Student: What surface of the target does this nanobody cover?

Tutor: Mainly one face of a helix, plus nearby loops, on a PASTA domain-containing protein from Sciscionella. All the structures and binding outcomes here are computed by a prediction model, not measured.

Student: Here is the target: MSHDDRVEVPDVTGLGAVEACGAVRAAGLSPRGPQHAPEPIDGTIIQQDPAPGVSVNIGNDVTLWSDNGRAAQEVLDPDLSTATAPMT

And the starting nanobody: DVQLVESGGGLVQPGGSLRLSCAASESISGILLMAWYRQGPGEQRELVAVILSNGGTDYADSVKGRFTISRDNAKNMVYLLMSNLRPEDTAVYYCNRSPYGPWGQGTQVTVSS

The predicted pose of the binder on its target:
Amino acid sequence: MSHDDRVEVPDVTGLGAVEACGAVRAAGLSPRGPQHAPEPIDGTIIQQDPAPGVSVNIGNDVTLWSDNGRAAQEVLDPDLSTATAPMT
Amino acid sequence: DVQLVESGGGLVQPGGSLRLSCAASESISGILLMAWYRQGPGEQRELVAVILSNGGTDYADSVKGRFTISRDNAKNMVYLLMSNLRPEDTAVYYCNRSPYGPWGQGTQVTVSS
Repeated sequence: MSHDDRVEVPDVTGLGAVEACGAVRAAGLSPRGPQHAPEPIDGTIIQQDPAPGVSVNIGNDVTLWSDNGRAAQEVLDPDLSTATAPMT
Repeated sequence: DVQLVESGGGLVQPGGSLRLSCAASESISGILLMAWYRQGPGEQRELVAVILSNGGTDYADSVKGRFTISRDNAKNMVYLLMSNLRPEDTAVYYCNRSPYGPWGQGTQVTVSS
């Protein structure tokens, strides 16, 4: 049972990508794009995982989706099966 | 809307130090993120440093180890201590909570030999 080095995931949706990644790092966490992509650098963050307020270990990844700046595969929506797990 | 007024800029030689101040018109204690940005001549405005309400910080790679952001929620102040300044740090510096504005007048920092 480990109690040390837990942090709450900050709520970064609605922030610009650069600010969101900065906030995630400032919280002691690691920002990433979906499927191990590099962190987003443009646009506004529209989705994150884990959800805000979730308690995680320091250094844990936080996956961020941006609305328009870095659509490596054109559109964020086509990555639902790979970037955002469908809810059953 | 919170009004933010930047101050503390000036002319400094390379290697010098300055402390920038950002005075907020309203309480910042409930604001998750406060940040410093800068815009150099002919350049896009870029994020320099962020500070969370819990005190966590992060910095652009170009300033890491040289700049320190801090906040004083009781005084509604955010600070940027800049050390070992370089000509590339020449810019108008802005504080804000958002990249979308509104932006204040900023404070000019000029690093020149």

Numbering each chain sequentially, without an antibody scheme, what touches what?

Tutor: Binder L33 in CDR1 rests against target E19 and A23. In the framework, Y37 hydrogen-bonds to E19, and L47 meets V18 and E19. In CDR2, V50 covers G22, L52 covers A23, A26 and A27, and D58 forms a salt bridge with R25. In CDR3, P99 touches E19, and Y100 hydrogen-bonds to T44 in a target loop.

Student: Every swap is in the binder and is compared with the current lead, initially the starting design. P99->F replaces the proline against target E19. Is binding preserved?

Tutor: No, predicted binding is reduced, and the model cannot place the variant reliably. A large aromatic ring may fit poorly beside that charged glutamate. The starting design stays.

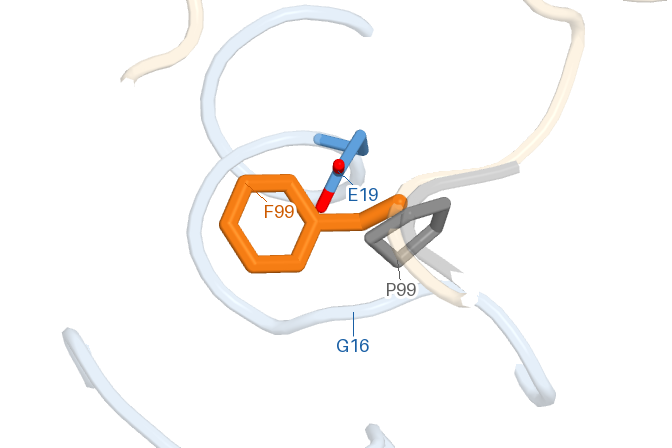
P99->F overlaid on the earlier pose near target G16 and E19, with the old side chain gray, the new one orange and target residues blue. Here and below, any dashes link polar atoms that lie close in one sampled model; the text counts only contacts that most of the models share.

Student: Explain what L33->S does, where the leucine lies against target E19 and A23.

Tutor: It impairs predicted binding, so the swap is dropped. No dependable pose emerges. Serine is small and polar, and probably cannot cover the helix as leucine does.

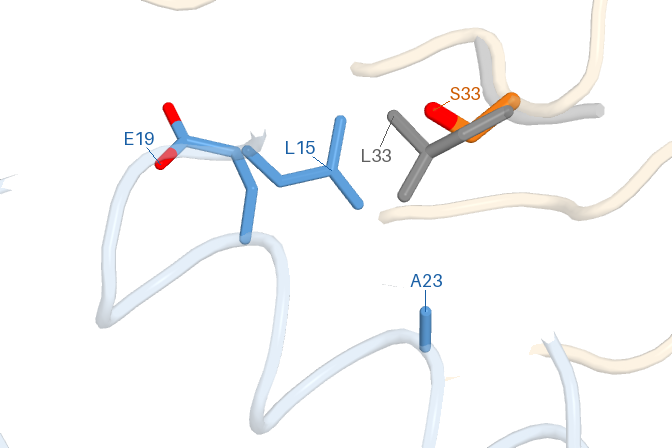
L33->S overlaid on the earlier pose, with target L15, E19 and A23.

Student: Does P99->D, again replacing the proline that touches target E19, enhance affinity?

Tutor: Yes, predicted affinity is greatly enhanced, and this becomes the current lead. D99 makes no consistent contact with the target, so the contacts don't explain the gain. Replacing proline might let CDR3 settle differently, but phenylalanine did not help, so the replacement matters too.

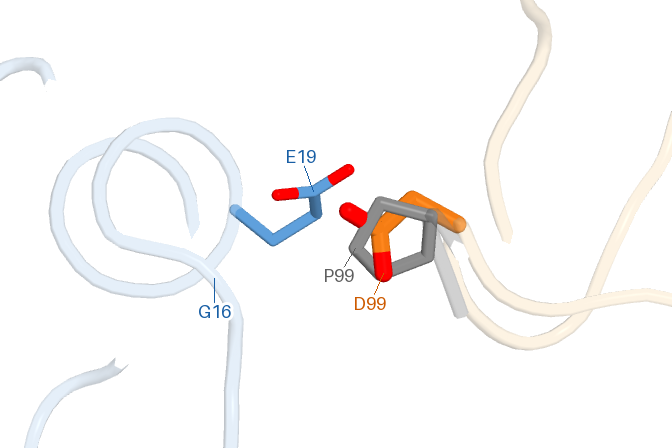
P99->D with target G16 and E19.

Student: L52->S/T57->P changes CDR2, where L52 covers target A23, A26 and A27 and T57 grazes A26. Does it lose affinity?

Tutor: Yes, the predicted loss is large, and neither swap is kept. The binding arrangement becomes uncertain. Serine may leave the alanine patch uncovered, and proline may distort the backbone, but their effects can't be separated.

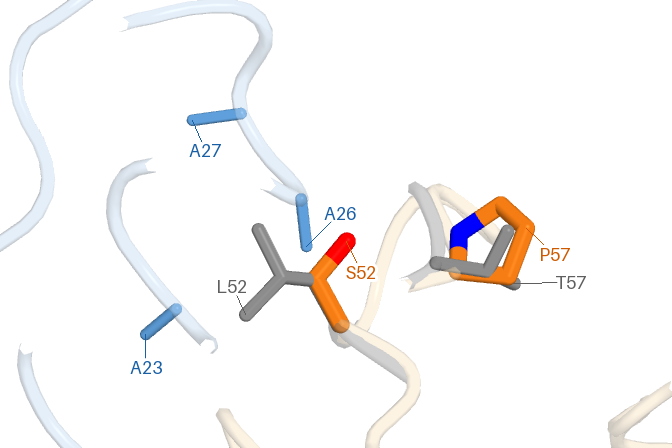
L52->S/T57->P overlaid on the earlier pose, with target A23, A26 and A27.

Student: In the current lead, Y100 only brushes target G14 and T44. Is binding preserved with Y100->R?

Tutor: Yes, it is essentially preserved in the prediction. The arginine hydrogen-bonds to the backbone of G14, which may simply offset what tyrosine supplied. With no clear gain, Y100 stays.

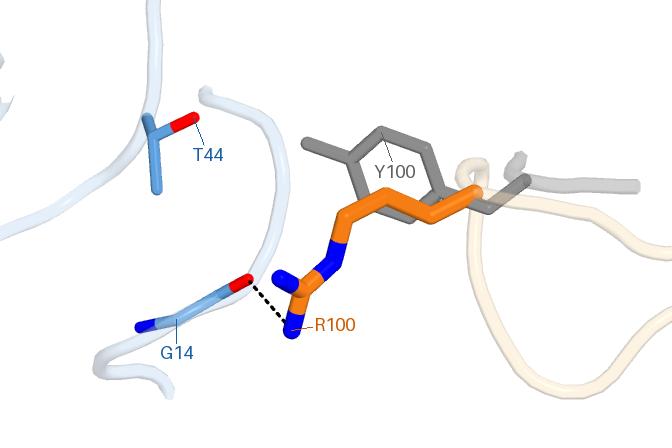
Y100->R with target G14 and T44.

Student: Explain what N54->G/G101->N does. These sit in CDR2 and CDR3, and neither has a lasting contact with the target.

Tutor: It enhances predicted binding, and both swaps join the current lead. Neither new residue contacts the target steadily, but binder L32 now rests on target P10. Adding or removing glycine changes the backbone shapes available, so the loops may sit differently. Neither swap can take the credit alone.

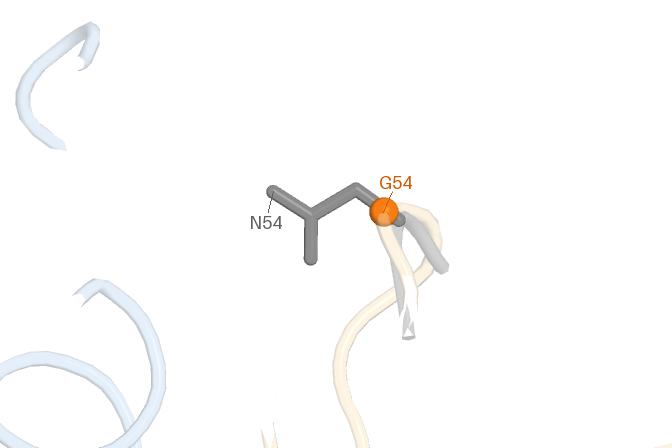
N54->G, with no target residue near enough to be drawn.

Student: L33 now lies against target A23, and S98 in CDR3 grazes L15. Does L33->P/S98->G enhance affinity?

Tutor: No, computed affinity is greatly diminished, and the pair is discarded. The model finds no convincing placement. Proline restricts the backbone while glycine loosens it, and either could disturb the loops facing the helix.

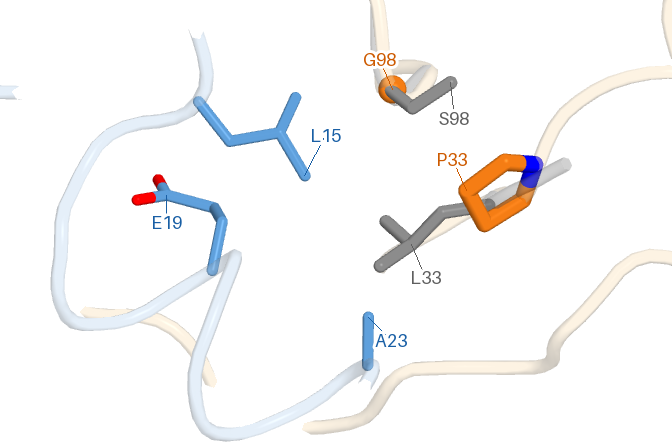
L33->P/S98->G overlaid on the earlier pose, with target L15, E19 and A23.

Student: Does L33->Y, replacing that same leucine against target A23, lose affinity?

Tutor: Yes, a great deal is predicted to be lost, so leucine stays. The pose is again unreliable. Tyrosine may be too bulky here, and since serine also hurt, the position seems to need a close fit.

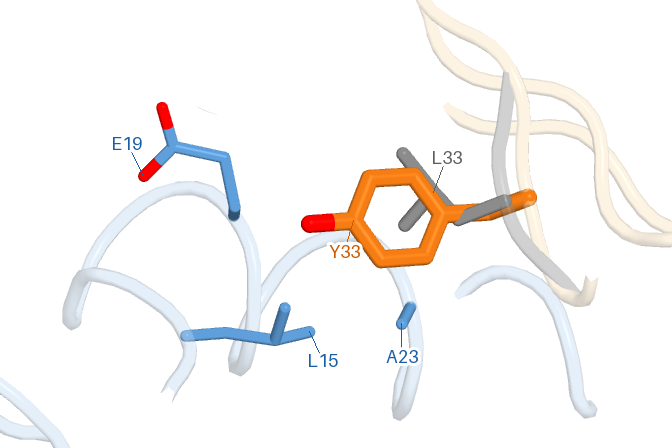
L33->Y overlaid on the earlier pose, with target L15, E19 and A23.

Student: S98->A removes the hydroxyl from the serine that grazes target L15. Is binding preserved?

Tutor: No, modelled binding is sharply reduced, and the swap is rejected. Alanine still grazes L15, but the binder shifts and its L32 loses contact with target P10. The hydroxyl may help hold CDR3 in shape, which would make it matter despite so little contact.

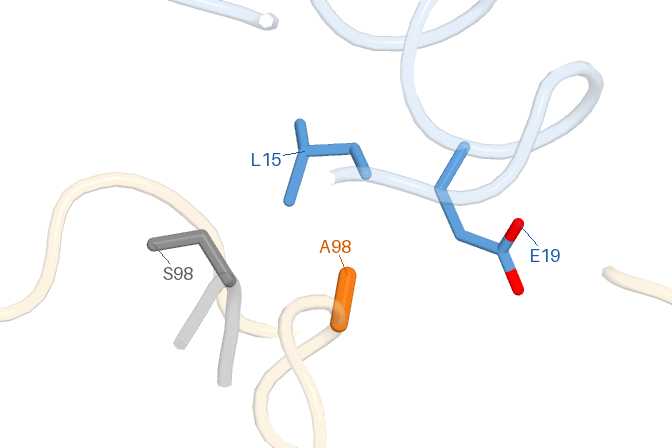
S98->A with target L15 and E19.

Student: Explain what L33->I does, putting an isomer in place of the leucine against target A23.

Tutor: It severely impairs predicted binding, so L33 remains. Isoleucine still meets A23, and the contacts alone don't account for the drop. It branches closer to the backbone than leucine, so shape may matter here as well as size and hydrophobicity.

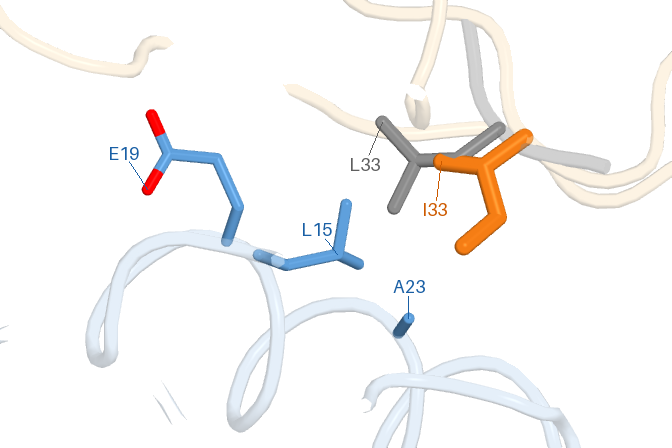
L33->I with target L15, E19 and A23.

Student: D58 lies against target R25 and A26 and forms the salt bridge with R25. Does D58->N enhance affinity?

Tutor: No, expected affinity is much diminished, and aspartate is retained. No trustworthy pose results. Asparagine is nearly the same size but neutral, which suggests that the charge pairing with R25 helps anchor the binder.

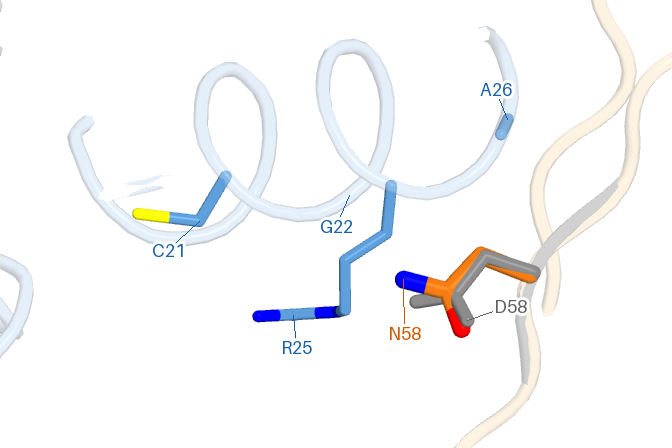
D58->N overlaid on the earlier pose, with target C21, G22, R25 and A26.

Student: Does T57->D lose affinity, given that the threonine only skims target A26?

Tutor: No, predicted affinity is about the same, and the current lead is unchanged. Aspartate skims A26 too and forms no salt bridge with R25. A small polar side chain seems acceptable at this edge.

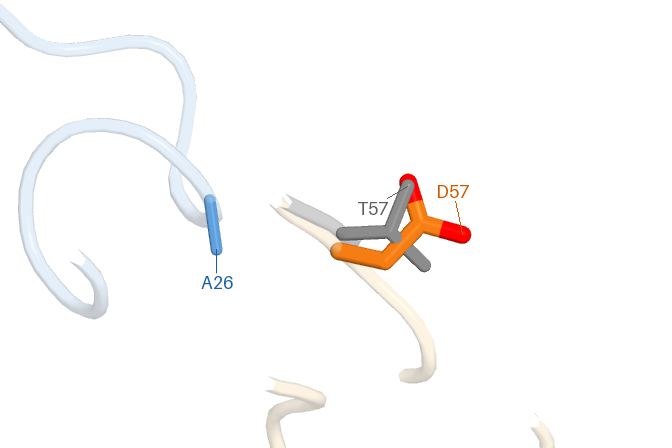
T57->D with target A26.

Student: L33->F/T57->P replaces the leucine on target A23 and the threonine beside A26. Is binding preserved?

Tutor: No, it is heavily reduced in the prediction, and both swaps are dropped. The model cannot settle on a placement. Phenylalanine may crowd the helix, as tyrosine may, but the proline could also be responsible.

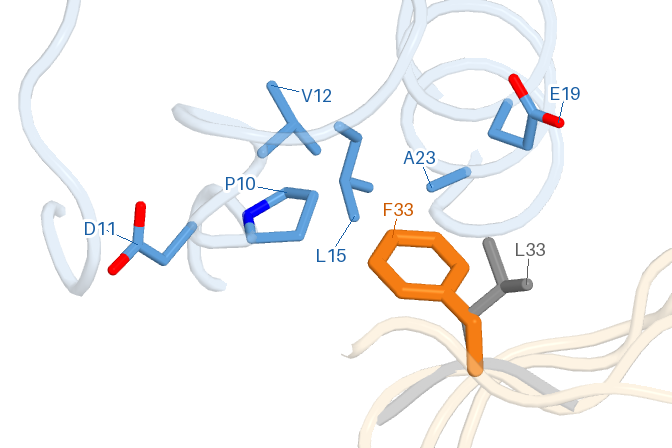
L33->F overlaid on the earlier pose, with target residues including L15, E19 and A23.

Student: Explain what T57->I/D58->N does, changing both the light touch on target A26 and the residue paired with R25.

Tutor: It strongly impairs computed binding, so neither swap is carried forward. The pose is uncertain. D58->N alone already caused a large drop, so the missing charge is a likely cause, and isoleucine's own effect is unknown.

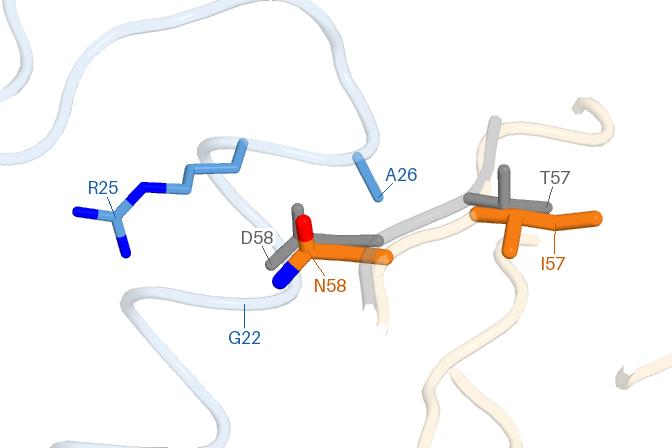
T57->I/D58->N with target G22, R25 and A26.

Student: Does T57->L, by itself, enhance affinity at that light contact with target A26?

Tutor: No, predicted affinity is diminished, and threonine stays. Leucine brushes both R25 and A26 without packing firmly on either. Since aspartate was tolerated, a larger nonpolar group may be a poor neighbour for the salt bridge.

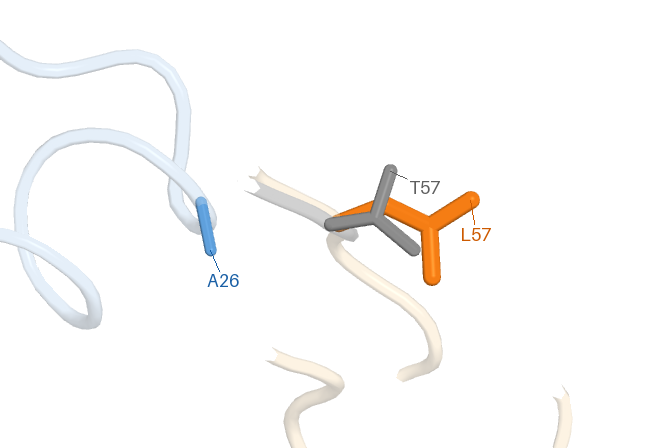
T57->L with target A26.

Student: Does L52->I lose affinity, where the leucine covers target A23, A26 and A27?

Tutor: No, it gains predicted affinity and becomes the current lead. Isoleucine covers the same alanines, while binder L33 regains its contact with target E19. Binder D99 also comes close to E19, a normally unfavorable meeting of like charges. The different branching may seat the binder more snugly on the helix, enough to outweigh that.

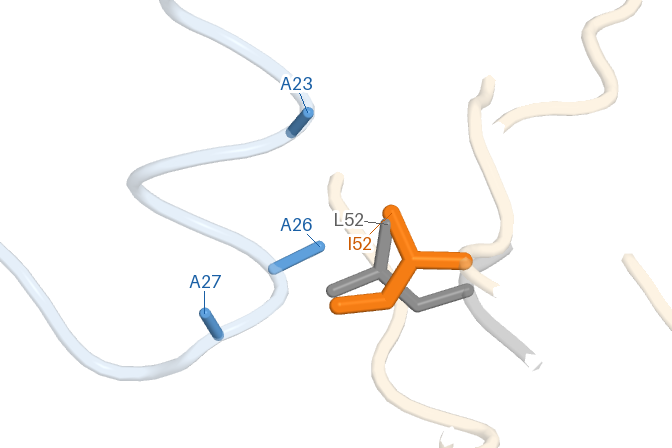
L52->I with target A23, A26 and A27.

Student: Which design is best overall?

Tutor: The one carrying L52->I/N54->G/P99->D/G101->N. It is predicted to bind far better than the start, and its interface is modelled with confidence.

Its sequence is: DVQLVESGGGLVQPGGSLRLSCAASESISGILLMAWYRQGPGEQRELVAVIISGGGTDYADSVKGRFTISRDNAKNMVYLLMSNLRPEDTAVYYCNRSDYNPWGQGTQVTVSS

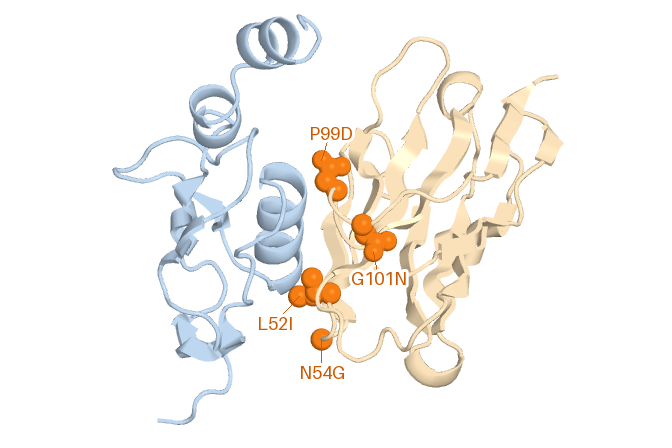
The whole final complex, with the target pale blue, the binder pale orange and side chains that differ from the start as orange spheres.

Student: So what does this target want from a binder?

Tutor: The predictions favor nonpolar side chains fitted closely to the helix: leucine at binder 33 against target E19 and A23, and isoleucine at 52 over A23, A26 and A27. They also favor a negative charge at 58 to pair with R25. Binder Y37 hydrogen-bonds to E19, while L47, V50 and L32 cover V18, G22 and P10, though none of these was varied. Y100 hydrogen-bonds to target T44, and arginine did about as well at that position in an earlier lead.

Binder residues with little contact count too. The predictions favor serine at 98, aspartate at 99 despite the nearby target E19, G54 and N101 as a pair, and a small polar residue at 57. They argue against shrinking, enlarging or rebranching L33, neutralizing D58, removing the S98 hydroxyl, and placing leucine at 57 or phenylalanine at 99. Proline at 33 or 57 appeared only alongside other swaps, always with large predicted losses, so it calls for caution.